# Editing an antibody Fv against an HTH arsR-type domain-containing protein

The target is an HTH arsR-type domain-containing protein from unclassified Chloroflexota.

Target sequence: MNGYRWLAKRMKALGHPVRLEIVEVLATEGESCVCHLEARLGLRQANISQHLSRLREAGLVTDRREGLNVYYSLADEHVPSLLAEGRRGMPRGMAPARRRTKGACPCPRCAHEARKARVTPLRIASQDGMH

Starting Fv, numbered sequentially along each chain: VH: QVQLQQSGTELVMPGASVKMSCKASGYTFTFYIIHWVKQRPGQGLEWIGSIYALLDVTSHNEKFKGKATLTVDESSSTAYMQLSSLTSEDSAVYFCSRTTVRDFVLDYWGQGTSVTVSS VL: DIVLTQSPAILSVSPGERVSFSCRASQNVGSVLHWYQQRTNESPRLIIKYASTLLSGIPSRFSGSGSGTDFTLSINSVESEDIADYYCQQNVSLSWTFGGGTKLELK

All structures and effects described here are computed predictions, not measurements.

## Heavy Thr58→Asn and light Val92→Asp

In the starting design, our first parent, heavy Thr58 makes no lasting contact. Light Val92 rests against target Pro108 and Arg109, and its backbone hydrogen-bonds to the arginine.

The predicted effect is negative. Light Asp92 keeps the backbone bond and the proline contact but stops packing on target Arg109, and no salt bridge forms. Nonpolar contact may matter more here than an opposite charge, though the heavy edit could contribute.

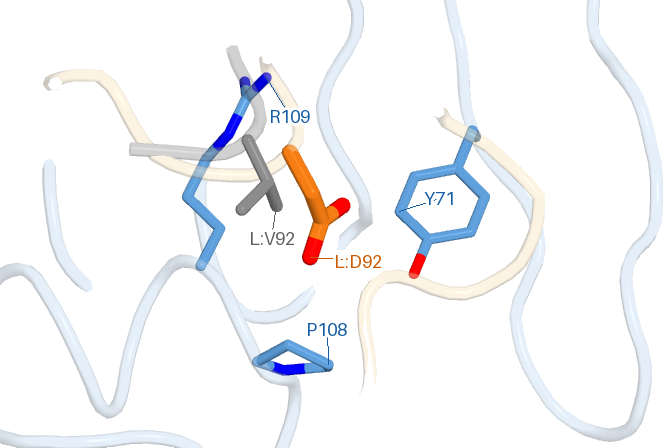
Light Val92→Asp, old side chain gray and new orange, with target Tyr71, Pro108 and Arg109 in blue. The close-ups each come from a single predicted structure, whose polar contacts are dashed; a bond that most other predictions lack is treated as absent in the text.

## Heavy Leu54→Phe and Thr100→Ser, light Tyr50→Phe and Ser93→Arg

Heavy Leu54, in CDR-H2, lies against a target helix at Pro80, Ser81 and Ala84, while heavy Thr100 grazes target Glu77. Light Tyr50 and Ser93 meet target Arg64 and His112, respectively.

The four edits have a strongly negative predicted effect. The candidate cannot be placed reliably on the target, so there are no contacts to interpret. One possibility is that a rigid ring at heavy 54 crowds the helix.

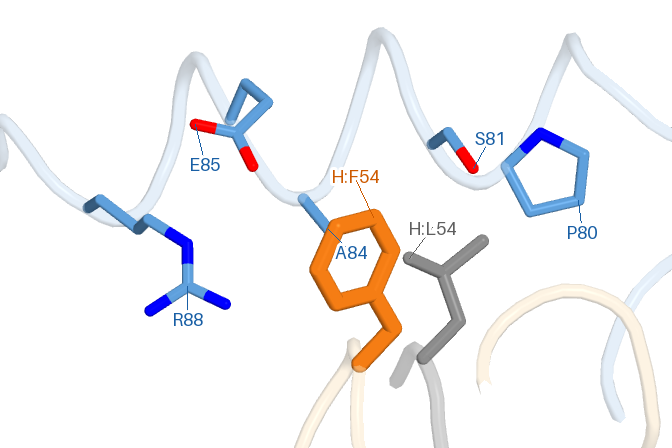
Heavy Leu54→Phe with target Pro80, Ser81 and Ala84.

## Heavy Leu54→Phe and Leu55→Met

These leucines share the same target helix, with heavy Leu55 covering its Leu83 and Ala84.

Again the predicted effect is strongly negative, and no dependable pose emerges. Suspicion of heavy Phe54 grows, although the longer, more flexible methionine could also be responsible.

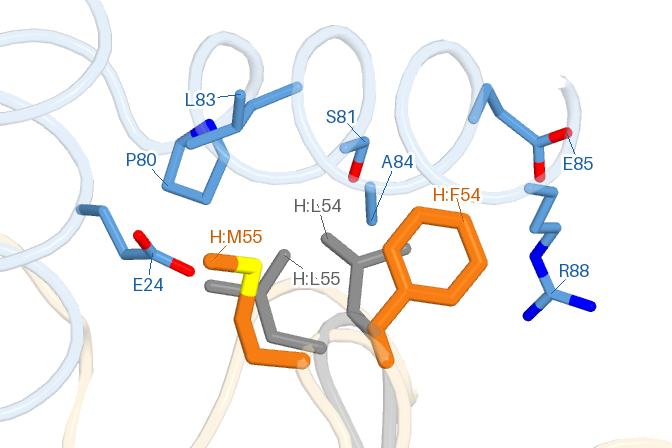
Heavy Leu54→Phe and Leu55→Met with target Pro80, Ser81, Leu83 and Ala84.

## Heavy Val57→Gly, Ser59→Thr and Arg102→Gly, light Ser31→Arg

Heavy Val57 touches target Thr28, and heavy Ser59 has no stable partner. Heavy Arg102, in CDR-H3, lies along target Ala75 to Glu77, hydrogen-bonding to the Ala75 backbone and forming a salt bridge with Glu77. Light Ser31 hydrogen-bonds to target Arg64 and Glu66.

The prediction is strongly negative, leaving the Fv's placement uncertain. Disturbing two polar anchors at once is a plausible cause, especially as the new light arginine would face target Arg64.

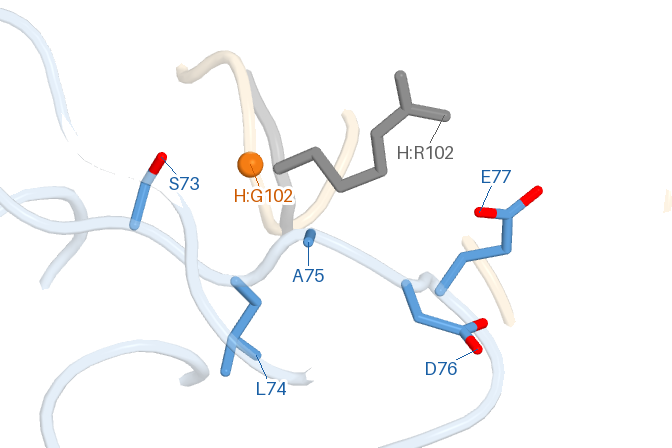
Heavy Arg102→Gly with target Ser73 through Glu77.

## Heavy Thr58→Ile and Thr100→Asp

Heavy Thr58 has no regular target partner, and heavy Thr100 only brushes target Glu77.

This pair's predicted effect is negative. Neither new residue holds a contact, but heavy Arg102 loses its packing on target Glu77 and gains a backbone hydrogen bond to target Ser73. The aspartate may repel the glutamate and unsettle CDR-H3.

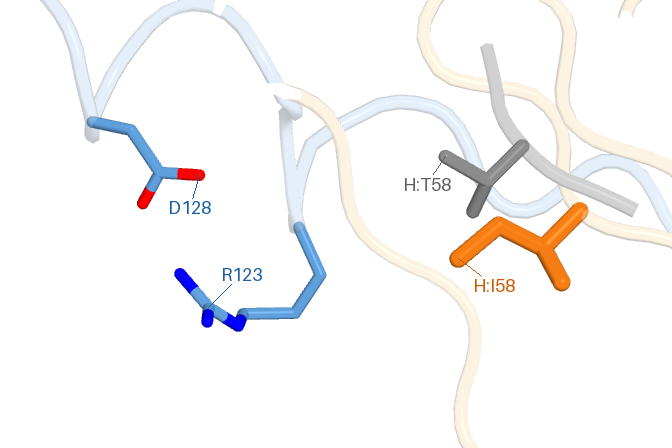
Heavy Thr58→Ile with target Arg123 and Asp128.

## Heavy Leu54→Val, Val57→Ser and Thr58→Ile, light Val32→Thr

Heavy Leu54 covers target Pro80, Ser81 and Ala84, heavy Val57 meets target Thr28, and heavy Thr58 is unengaged. Light Val32 skims target Glu31 and Arg64.

The predicted effect is positive, and this candidate becomes the parent. Heavy Val54 no longer reaches target Ala84, while the other edited positions keep their contact patterns. Heavy Leu55 trades target Ala84 for Pro80, heavy Arg102 adds target Leu74, and light Ile2 and Gln27 lose interactions with target His112. These mixed changes do not explain the gain or single out an edit.

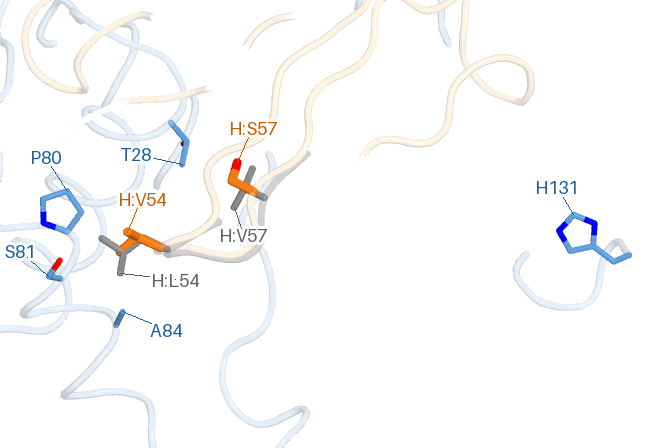
Heavy Leu54→Val and Val57→Ser with target Thr28, Pro80, Ser81 and Ala84.

## Heavy Ile33→Trp and Thr100→Ser

Heavy Ile33, in CDR-H1, scarcely reaches target Ala27. Heavy Thr100 has no persistent contact in this parent.

Here the prediction is positive, so both edits carry forward. Heavy Trp33 hydrogen-bonds to the backbone of target Ala27 and takes over packing on target Thr28 from heavy Ser57. Light Gln27 also regains its bond to target His112. The indole, offering a broad surface and an NH donor, probably suits this helix end. Heavy Ser100 holds no contact but could help indirectly.

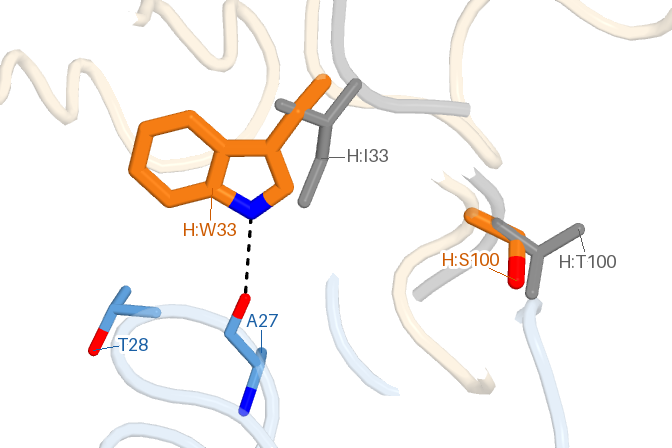
Heavy Ile33→Trp and Thr100→Ser with target Ala27 and Thr28.

## Heavy Asp56→Gly and Val101→Pro

Heavy Asp56 lacks a steady partner, whereas heavy Val101 nestles among target Leu74, Glu77 and Pro80.

Relative to the parent, the predicted effect is negative. Heavy Pro101 keeps target Glu77 and adds Ala27 but gives up Leu74 and Pro80. Lost hydrophobic packing or altered loop geometry may outweigh new light-chain hydrogen bonds to target Arg64 and Arg115.

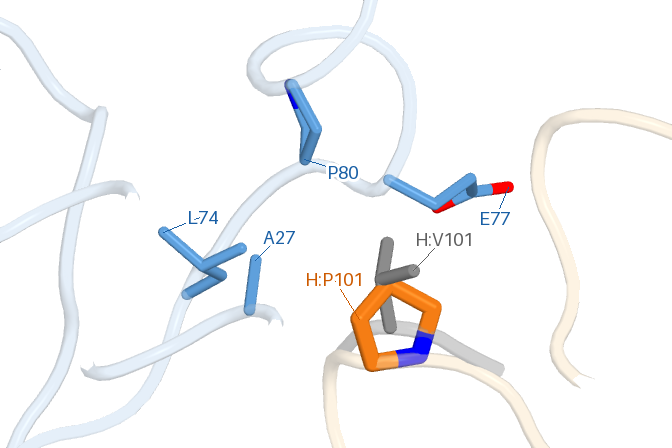
Heavy Val101→Pro with target Ala27, Leu74, Glu77 and Pro80.

## Heavy Leu55→Ile and light Val29→Phe

Heavy Leu55 sits on target Pro80 and Leu83, and light Val29 makes only glancing contact with target Pro108.

The predicted effect comes out negative. Light Phe29 now packs against that proline, but heavy Ile55 leaves its partners for target Thr28. Heavy Val101 loses target Pro80, and light Leu94 loses target Glu29. Isoleucine branches nearer the backbone than leucine and may fit the helix less well.

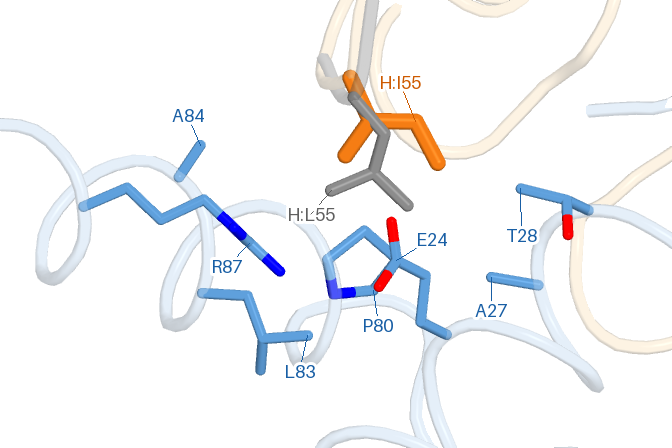
Heavy Leu55→Ile with target Thr28, Pro80 and Leu83.

## Heavy Ile58→Val and Arg102→His

Heavy Ile58 makes no sustained contact. Heavy Arg102 spans target Leu74 to Glu77, with its hydrogen bond and salt bridge intact.

A strongly negative predicted effect follows. Heavy His102 manages only a hydrogen bond to the backbone of target Leu74, and heavy Val58 remains unengaged. The likely cause is that histidine, shorter and mostly neutral, cannot match arginine along this acidic loop.

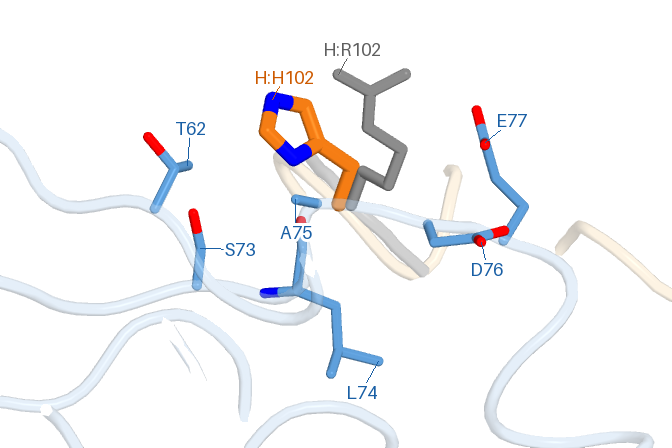
Heavy Arg102→His with target Leu74 through Glu77.

## Heavy Phe104→Thr and light Val29→Leu

The ring of heavy Phe104 covers target Ala27 through Gly30, while light Val29 grazes target Pro108.

For this candidate the predicted effect is negative. Heavy Thr104 only skims target Gly30, light Leu29 gains nothing, and the Fv shifts, bringing heavy Leu55 onto target Thr28. Threonine is probably too small to brace this surface.

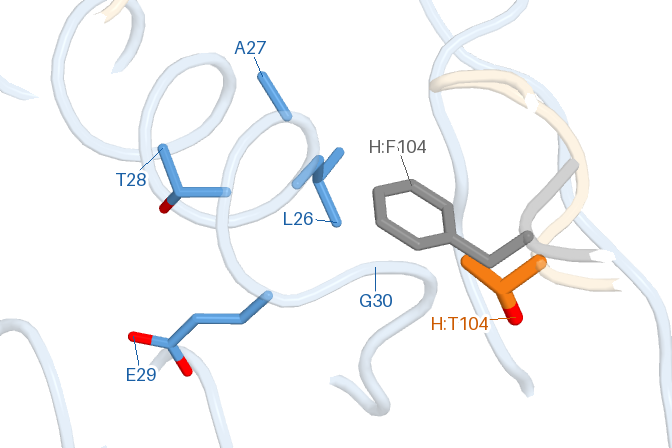
Heavy Phe104→Thr with target Leu26 through Gly30.

## Heavy Asp56→Ile, Ser57→Leu and Phe104→Asn, light Tyr50→Lys

Heavy Asp56 is unengaged, heavy Ser57 brushes target Thr28, and heavy Phe104 covers target Ala27 through Gly30. Light Tyr50 leans on target Arg64.

The predicted effect is strongly negative, with no trustworthy pose. Removing two aromatic contacts and putting lysine near arginine could each hurt, but their contributions cannot be separated.

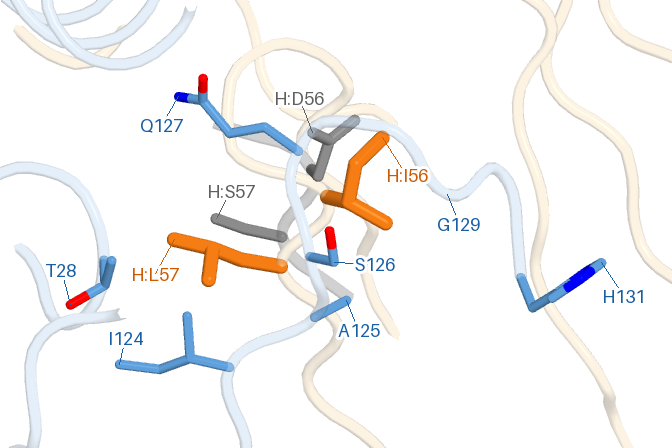
Heavy Asp56→Ile and Ser57→Leu with target Thr28, Ile124 through Gln127, and His131.

## Heavy Phe31→Leu and Val54→Leu

Heavy Phe31 contacts target Glu77 and His78. Heavy Val54, which reverts to its starting identity, contacts target Pro80 and Ser81.

With a positive predicted effect, this candidate becomes the parent. Heavy Leu31 keeps both partners, and heavy Leu54 reaches target Ala84 again. Heavy Tyr32 and Ser100 now pack against target Glu77, the serine also hydrogen-bonding to it, while some packing on target Pro80 and Leu74 disappears. Fuller helix coverage and a closer fit around the glutamate may both contribute.

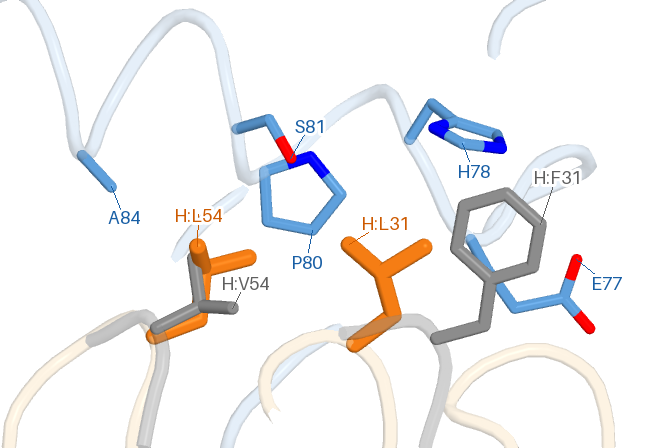
Heavy Phe31→Leu and Val54→Leu with target Glu77, His78, Pro80, Ser81 and Ala84.

## Heavy Leu54→Phe and Arg102→Phe

Heavy Leu54 rests on target Pro80, Ser81 and Ala84, and heavy Arg102 runs along target Ala75 to Glu77.

The predicted effect is strongly negative, and no reliable arrangement is found. Crowding at the helix and loss of positive charge beside the acidic loop are both plausible reasons.

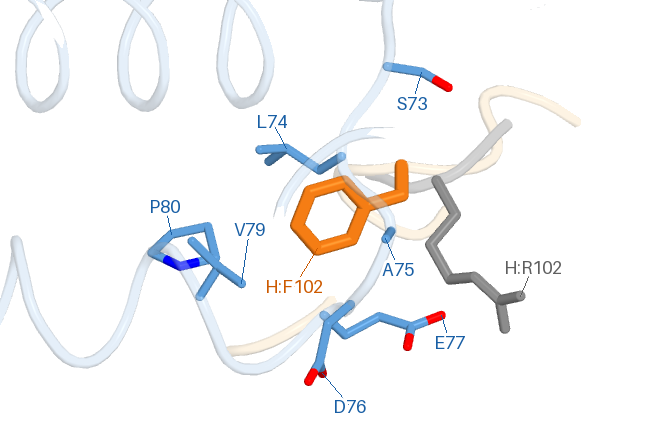
Heavy Arg102→Phe, laid onto the parent's pose, with target Ser73 through Glu77, Val79 and Pro80.

## What this target wants from a binder

The best design is the candidate made by heavy Phe31→Leu and Val54→Leu. It differs from the start by heavy Phe31→Leu, Ile33→Trp, Val57→Ser, Thr58→Ile and Thr100→Ser, plus light Val32→Thr. Their combined predicted effect is strongly positive, and the interface is modelled with confidence.

Final sequence: VH: QVQLQQSGTELVMPGASVKMSCKASGYTFTLYWIHWVKQRPGQGLEWIGSIYALLDSISHNEKFKGKATLTVDESSSTAYMQLSSLTSEDSAVYFCSRTSVRDFVLDYWGQGTSVTVSS VL: DIVLTQSPAILSVSPGERVSFSCRASQNVGSTLHWYQQRTNESPRLIIKYASTLLSGIPSRFSGSGSGTDFTLSINSVESEDIADYYCQQNVSLSWTFGGGTKLELK

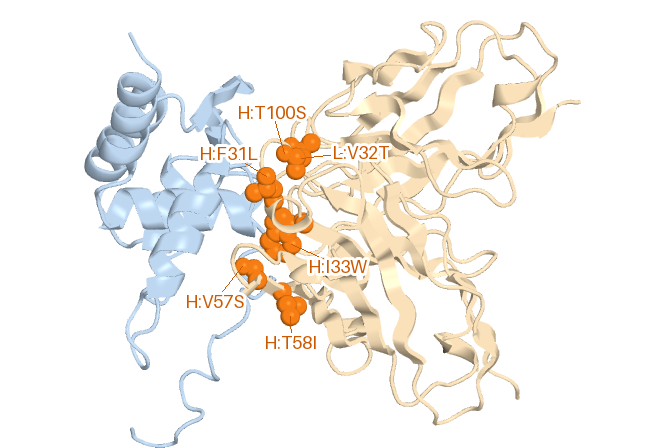
The whole final complex, target pale blue and binder pale orange, with side chains that differ from the start as orange spheres.

The predictions favor aliphatic side chains against the target helix from Pro80 to Ala84, with leucine at heavy 54 and 55. Around target Leu74 to His78, they favor arginine at heavy 102 and valine at heavy 101, accompanied by heavy Leu31 and the small hydroxyl side chain of heavy Ser100. Target Ala27 to Gly30 appears to suit the aromatics heavy Trp33 and Phe104. On the light chain, the favored design uses Ser31, Thr32 and Tyr50 at the target strand bearing Arg64 and Glu66, and nonpolar Val92 at target Pro108 and Arg109.

The predictions disfavor candidates that put phenylalanine at heavy 54, replace heavy Arg102 or shrink heavy Phe104. They also go against those with heavy Ile55, Asp100 or Pro101, or a new charge at light 31, 50, 92 or 93. Because every candidate combines edits, each preference at a single position remains an inference.